# Interface mutations in a nanobody designed against TsaE

The starting design is a 115-residue nanobody (VHH) that sits with all three CDR loops against a largely helical patch of its target, the tRNA threonylcarbamoyladenosine biosynthesis protein TsaE from Alphaproteobacteria. All structures and binding effects described here are computed rather than measured.

Target sequence: MSLTRLATIRCADEAETRGLAARLAPYLRRGDVLLLSGPIGAGKSVFARALIQTRLGAAGRQEEVPSPSFTLVQVYDDADTEIWHADLYRLGENADIAELGLDEAFDRAITIVEWPERMGAETPPGALHVTITPEPGEEARLIGFASDDPGHWHKLGLAGPAADAKAESQADG

Starting nanobody: QLQLVESGGGLVQAGGSMRLSCAASRNIEDYGMGWHRQAPGKQRELVAKIVYESTNYADSVKGRFTISRDNTKNTVYLQMNSLKVEDTAVYYCAADQALSFRVYWGQGTQVTVSS

The predicted pose of the binder on its target:
Amino acid sequence: MSLTRLATIRCADEAETRGLAARLAPYLRRGDVLLLSGPIGAGKSVFARALIQTRLGAAGRQEEVPSPSFTLVQVYDDADTEIWHADLYRLGENADIAELGLDEAFDRAITIVEWPERMGAETPPGALHVTITPEPGEEARLIGFASDDPGHWHKLGLAGPAADAKAESQADG
Amino acid sequence: QLQLVESGGGLVQAGGSMRLSCAASRNIEDYGMGWHRQAPGKQRELVAKIVYESTNYADSVKGRFTISRDNTKNTVYLQMNSLKVEDTAVYYCAADQALSFRVYWGQGTQVTVSS
């Protein structure tokens, strides 16, 4: 299935990237999968950690959220569900994500995956694809949102793709 | 074109209770719903917000105020207990969504807490 672009949001700096993740965090539910793409240093881990910290803070927990670069997966308890944070940068080409428990996590937890390109054809349908693109010479990031199940993600207030149309919702203040 | 109408405000003695309601013109299940307040001469401040089952409160009202919603009635509530004179303000219902920065506001309802 092809991906439908849902929105692109400019974050001027790291604080705005964290703020966007924090705004997204309460809308995630069991079974939701976020796939974070972008070059090294784009802010994937900043986005993921801010999202997790927001969820854990709302549940009354204060936990350190370290990068799972070496462990590949970290799991957090979030009230009545789990949050799985995976960083697949170091995943071997022949490795099976089922050995990490990710296939089960996609059905029962909130799952945030960095470097999802390493999964290939095992990418779960209906995931939210989050692409973080640095702007040249700036701290700013363009954060794109897309899915092959756009109807599910309209819950986030996305205007949806329209040829040549621009949503005015971001301009009201 | 989401419209929000608050009700339930009025005069109450300190230590008393009051429940505000906010009726929405359409389904609010996927909106972040909140209550803000603005006292005379002060900036509008967030009081409480609810997104699905997740709630958040200003420190000044924690333990005294409870936000809740009934999606079948498209209505959000603010239960206010142990009211203080400093809770006197115009209370506004607000609605937003995660990736939409538009905020929909109601017209406000006055809450006056007398000593």

Numbering runs sequentially along each chain, not by an antibody scheme, and residues belong to the binder unless marked as the target's. In CDR3, L99 nestles among target I9, L20, F145, L156 and L158, and F101 lies against target I9, R23 and Q170. The loop's backbone forms hydrogen bonds with target R23, Y27 and L156. In CDR1, D30 rests on target K155 and the G32 backbone bonds to target Y27. V51 and Y52 of CDR2 together cover target P26, Y27 and R29. Each mutant is built from and compared with the baseline, the best design at that point.

(1) Y31F/A98G changes a tyrosine that grazes target Y27 and an alanine that rests against target Y27 and L156. The predicted grip on the target stays about as it was, and the baseline is retained. G98 keeps the backbone hydrogen bonds to target R23 and Y27 but loses the alanine's packing and its bond to target L156. Elsewhere, D96 gains a hydrogen bond to target Y27, while E53 approaches the like-charged target D80. Gains and losses may roughly cancel.

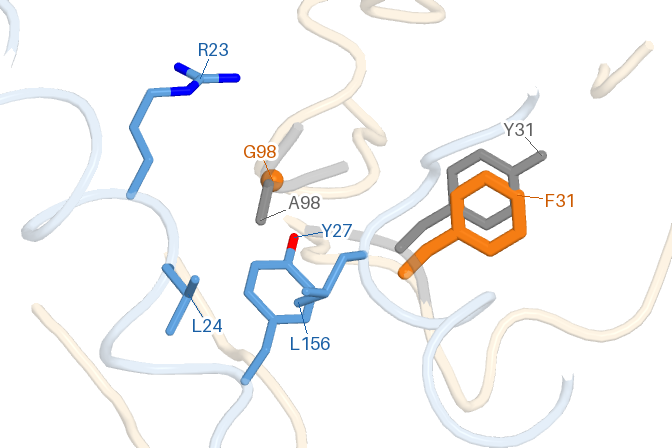
Y31F/A98G is shown beside target R23, L24, Y27 and L156, with old side chains gray, new ones orange and target residues blue. The close-ups each come from a single predicted structure, whose polar contacts are dashed; the text goes by what most predictions agree on, which may be fewer bonds.

(2) D30G/G32L replaces the aspartate lying on target K155 and the glycine bonded to target Y27. The complex is predicted to be looser than the baseline. No reliable pose emerges, so the effects of removing one side chain and adding another cannot be traced.

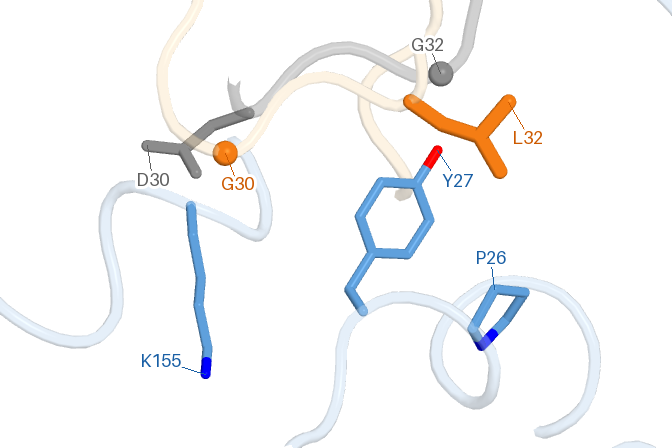
D30G/G32L is shown with target P26, Y27 and K155.

(3) G32A/D96I alters the same glycine and an aspartate that lightly brushes target R23 and Y27. In the model, this mutant binds far less favorably than the baseline. Its placement is uncertain, but crowding at position 32 or loss of the acidic group at 96 could contribute.

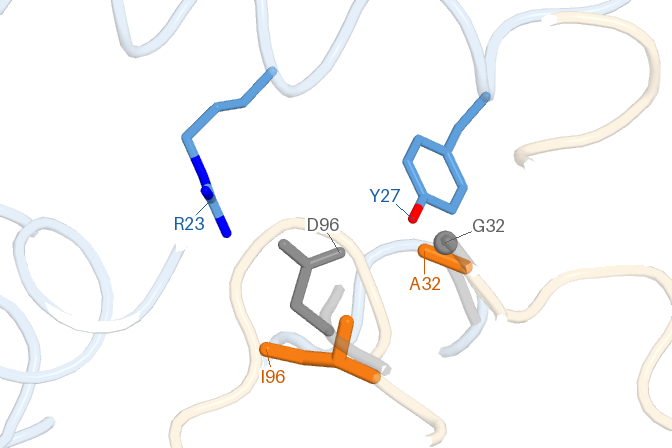
G32A/D96I is shown with target R23 and Y27.

(4) D30E/R102T lengthens the acid beside target K155 and replaces an arginine in marginal contact with target E168 and S169. With these mutations, the predicted complex weakens. Keeping the charge at position 30 is not enough in this pair, and there is no dependable structure to show why.

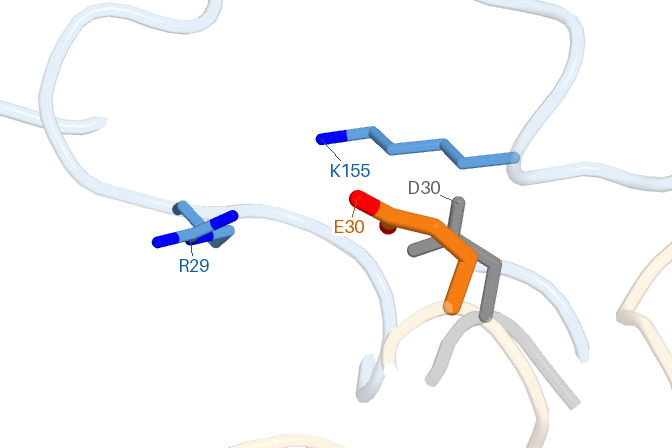
D30E is shown with target R29 and K155.

(5) Y52H/A98L exchanges the tyrosine on target Y27 and R29 and enlarges the alanine against target Y27 and L156. Predicted engagement of the target falls sharply. The binder cannot be placed with confidence. Leucine may be too large where the CDR3 backbone approaches the target, although Y52H could also be responsible.

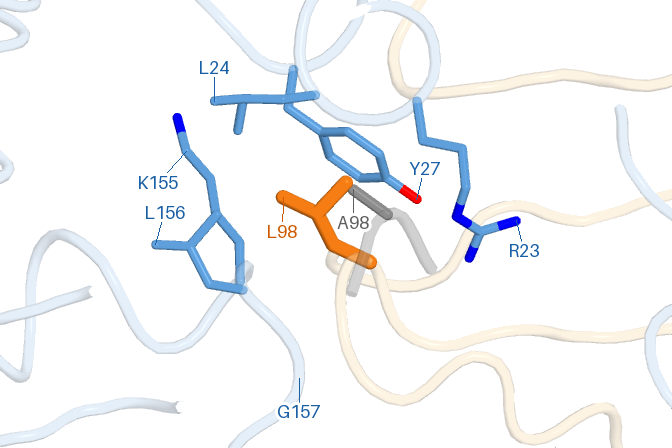
A98L is shown among target R23, L24, Y27 and L156.

(6) Y52V/S54D removes the ring contacting target Y27 and R29 and puts a charge in place of a serine that skims target P26 and A58. The computed grip loosens greatly. The model settles on no clear pose, leaving lost aromatic packing and a poorly accommodated charge as possible causes.

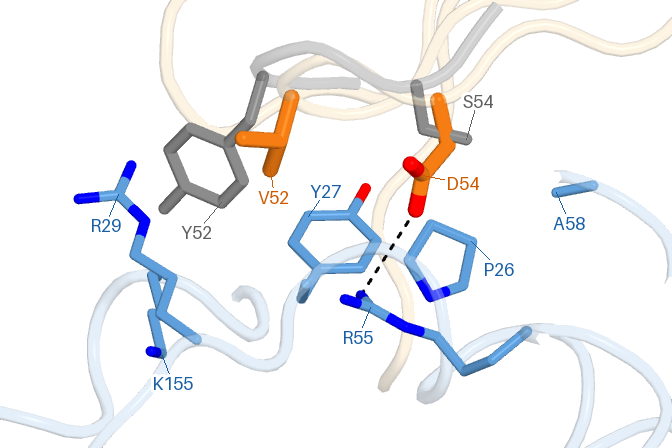
Y52V/S54D is shown with target P26, Y27, R29 and A58.

(7) V51I/A98V enlarges two residues that touch target Y27, the first also meeting target P26 and the second target L156. The complex is expected to be much looser than the baseline. No trustworthy arrangement is found, perhaps because there is little spare room around target Y27.

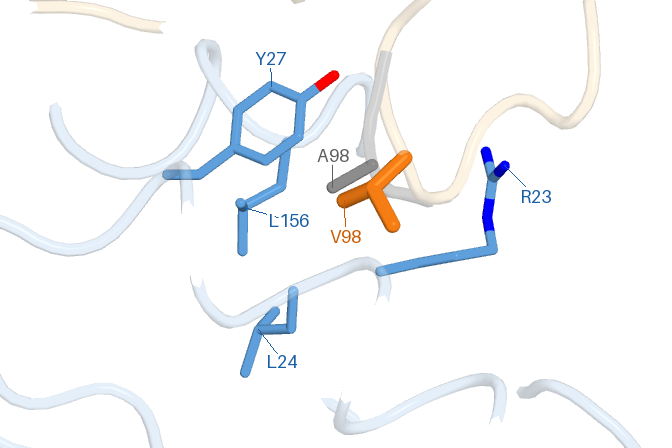
A98V is shown with target R23, L24, Y27 and L156.

(8) Y52R/S54D again changes the tyrosine on target Y27 and R29 and the serine near target P26 and A58. The modelled mutant binds far less favorably than the baseline, and its pose is unresolved. Arginine might repel target R29, but this mutant shares both S54D and loss of the tyrosine with mutant 6, so the causes remain entangled.

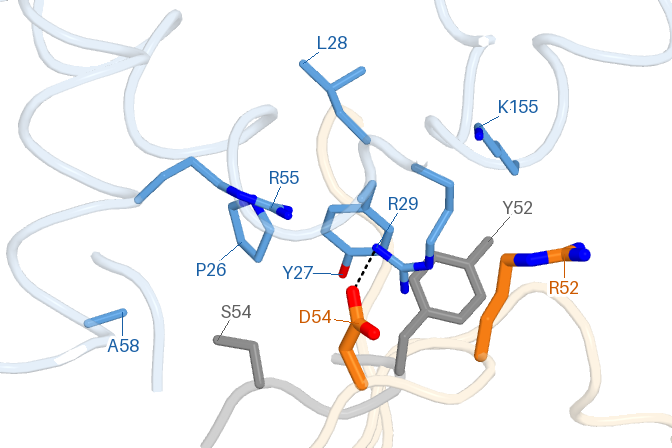
Y52R/S54D is shown with target P26, Y27, R29, R55 and A58.

(9) D30Y substitutes an aromatic ring for the aspartate against target K155. Owing to this mutation, the predicted complex weakens. Although no firm pose is available, the result suggests that a short acid suits the site beside the lysine, consistent with mutants 2 and 4.

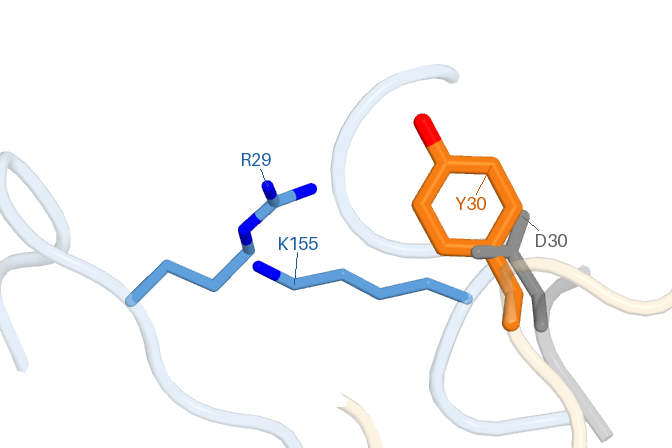
D30Y is shown with target R29 and K155.

(10) S54L/A98G replaces the serine at the edge of target P26 and A58 and trims the alanine on target Y27 and L156. Predicted engagement improves, and this mutant becomes the baseline. L54 lies against target P26 and R55, D96 gains a hydrogen bond to target Y27, and L99 trades packing against target L156 for target R23 and L24. Added nonpolar contact and a resettled CDR3 may both help, but neither mutation is tested alone.

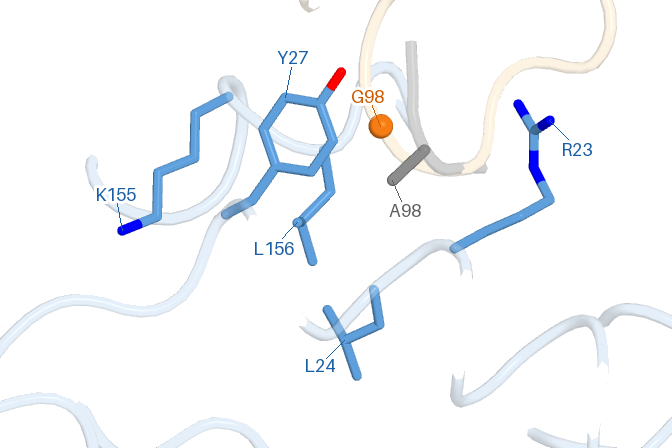
A98G is shown with target R23, L24, Y27, K155 and L156.

(11) D96P replaces an aspartate that now bonds to target Y27 through both backbone and side chain. The predicted grip becomes much looser, with no well-defined pose. Proline lacks the acidic group and constrains the backbone, and either change could disturb CDR3.

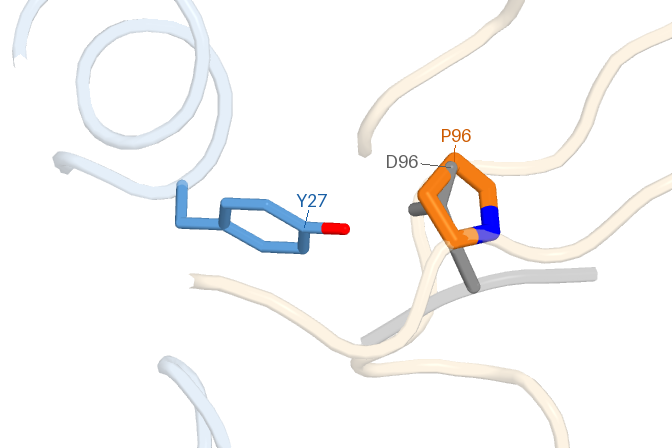
D96P is shown with target Y27.

(12) G32N adds a polar side chain where the glycine backbone bonds to target Y27. The complex is predicted to be far looser than the baseline. The binder finds no convincing position, plausibly because this site has no room for a side chain.

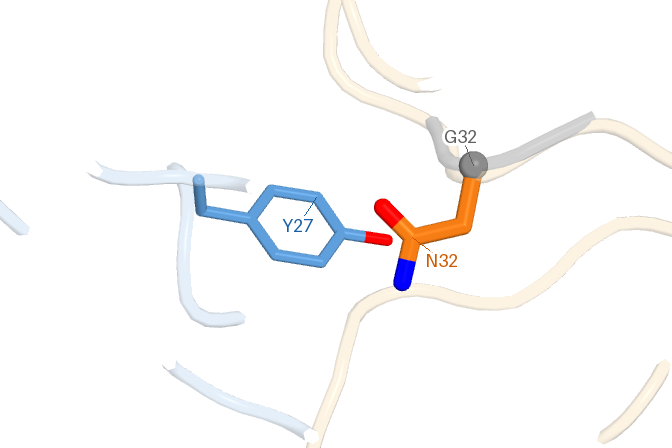
G32N is shown beside target Y27, with the mutant laid onto the earlier design's pose.

(13) Y31T/G98V changes the tyrosine that grazes target Y27 and the glycine whose backbone bonds to target R23 and Y27. In the computed complex, this mutant binds less favorably than the baseline. V98 contacts target R23, L24 and Y27 and bonds to target L156, and D96 gains a salt bridge to target R23. However, positions 96 and 98 both lose their backbone bonds to target Y27, and L99 leaves target L20 and R23. Valine may displace the loop, though a role for Y31T is not excluded.

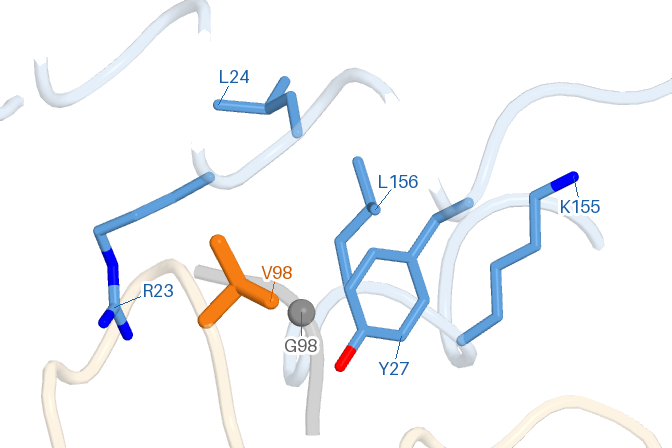
G98V is shown with target R23, L24, Y27 and L156.

(14) V103Y replaces a CDR3 valine that has no consistent contact with the target. Owing to this mutation, the predicted complex strengthens, and Y103 joins the baseline. The tyrosine forms a hydrogen bond with target R23, so the gain probably comes from a longer side chain bringing a polar group within reach of the arginine.

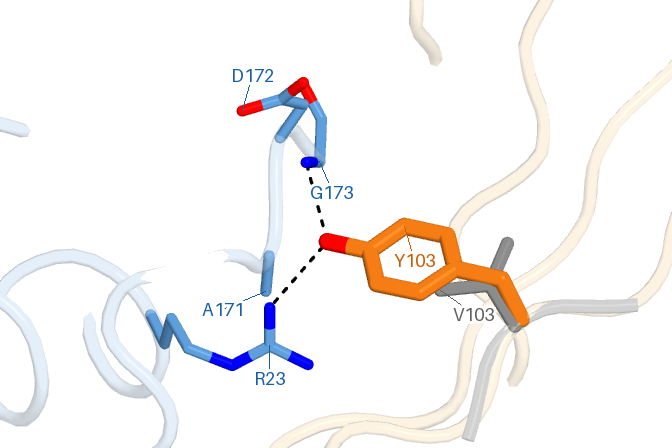
V103Y is shown with target R23, A171, D172 and G173.

(15) E29T/S100R changes a glutamate without a stable target contact and a serine resting on target G157. Modelled engagement is greatly reduced. No reliable pose explains the loss, although arginine may be too bulky beside that target loop.

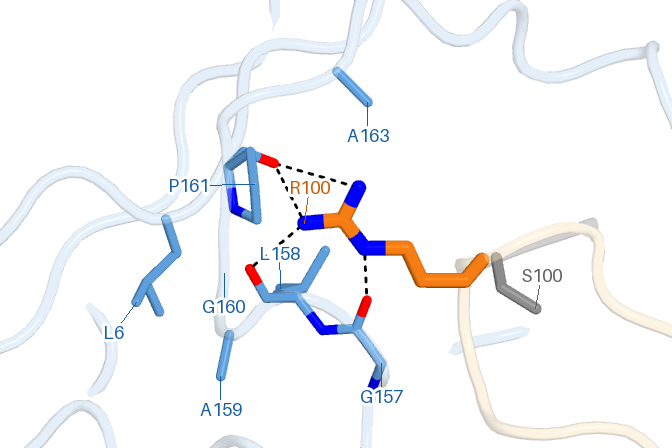
S100R is shown with target L6, G157, L158 and A159.

(16) G32L, now made alone, replaces the glycine bonded to target Y27. The expected grip loosens markedly. L32 keeps that backbone bond, but D96 loses both of its hydrogen bonds to the same tyrosine. Bulk at position 32 therefore seems to disturb neighboring contacts, in keeping with the other substitutions there.

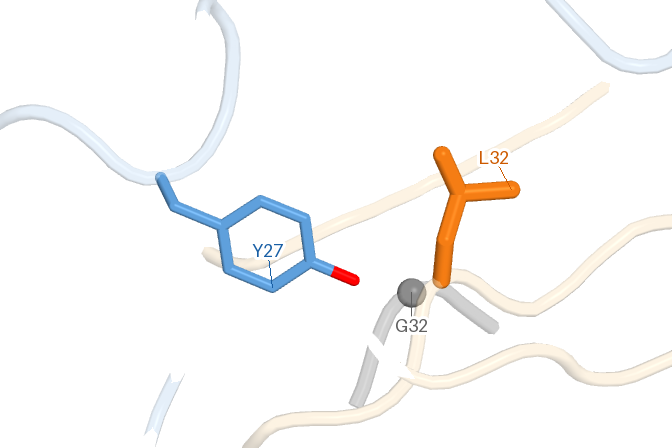
G32L is shown with target Y27.

(17) N56F/D96E replaces an asparagine with no lasting target contact and lengthens the aspartate bonded to target Y27. The complex is predicted to be tighter, and both mutations enter the baseline. F56 lies against target P26, T54 and A58, while E96 exchanges the bonds to target Y27 for a salt bridge with target R23. E53 is also no longer close to target D80. New packing, charge pairing and reduced repulsion may all contribute, and the two mutations cannot be credited separately.

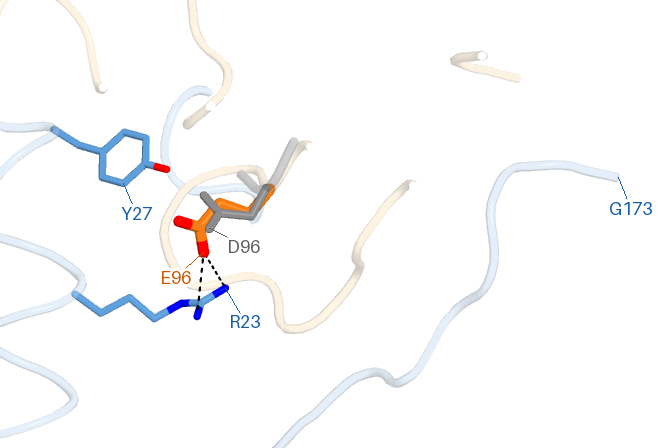
D96E is shown with target R23, Y27 and G173.

(18) S100Q lengthens the small residue on target G157. In the model, this mutant binds less favorably than the baseline and is not retained. Q100 still touches target G157 and adds a backbone hydrogen bond to target R23, so the contacts do not explain the decline.

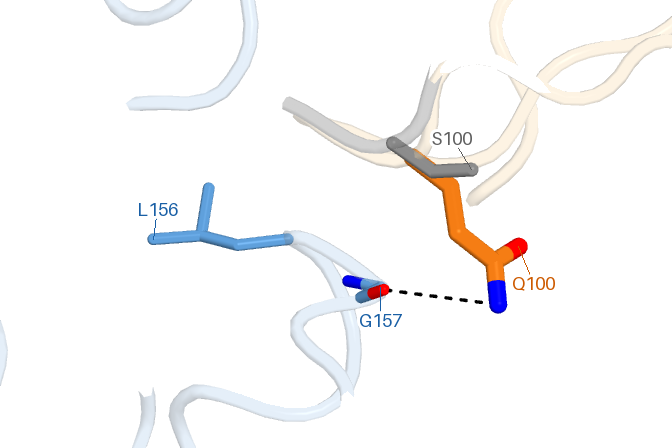
S100Q is shown with target L156 and G157.

The best design overall is mutant 17, which carries S54L/N56F/D96E/A98G/V103Y. It is predicted to bind far better than the starting design, with moderate confidence in the modelled interface.

Final nanobody: QLQLVESGGGLVQAGGSMRLSCAASRNIEDYGMGWHRQAPGKQRELVAKIVYELTFYADSVKGRFTISRDNTKNTVYLQMNSLKVEDTAVYYCAAEQGLSFRYYWGQGTQVTVSS

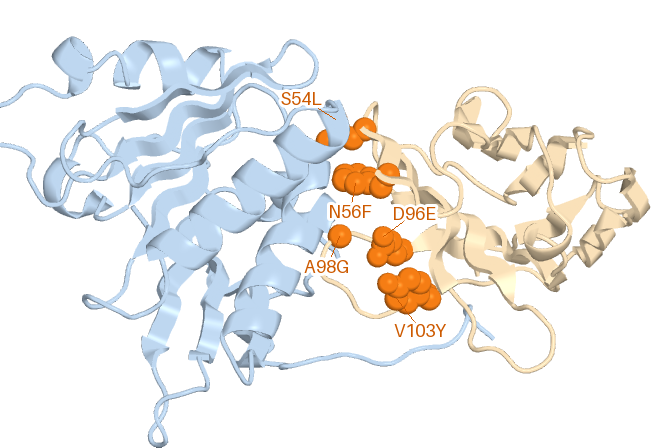
The final complex is shown with the target pale blue, the binder pale orange and side chains that differ from the start as orange spheres.

The predictions favor a binder organized around target R23, P26 and Y27 and the nearby hydrophobic cluster. In CDR3, leucine at 99 sits among target I9, L20, L24, F145 and L158, while glutamate at 96 and tyrosine at 103 give target R23 a charged partner and a hydrogen bond. In CDR2, nonpolar or aromatic residues at 51, 54 and 56 surround target P26, and tyrosine at 52 covers target Y27 and R29. In CDR1, aspartate is preferred at 30, beside target K155.

Where the binder's backbone runs close to the target, the predictions favor small residues: glycine at 32, glycine or alanine at 98, and serine at 100. Single mutations argue against added bulk at 32, proline at 96, tyrosine at 30 and glutamine at 100. Larger residues at 98, aspartate at 54 and replacement of Y52 also appear unfavorable, although that evidence comes only from paired mutations.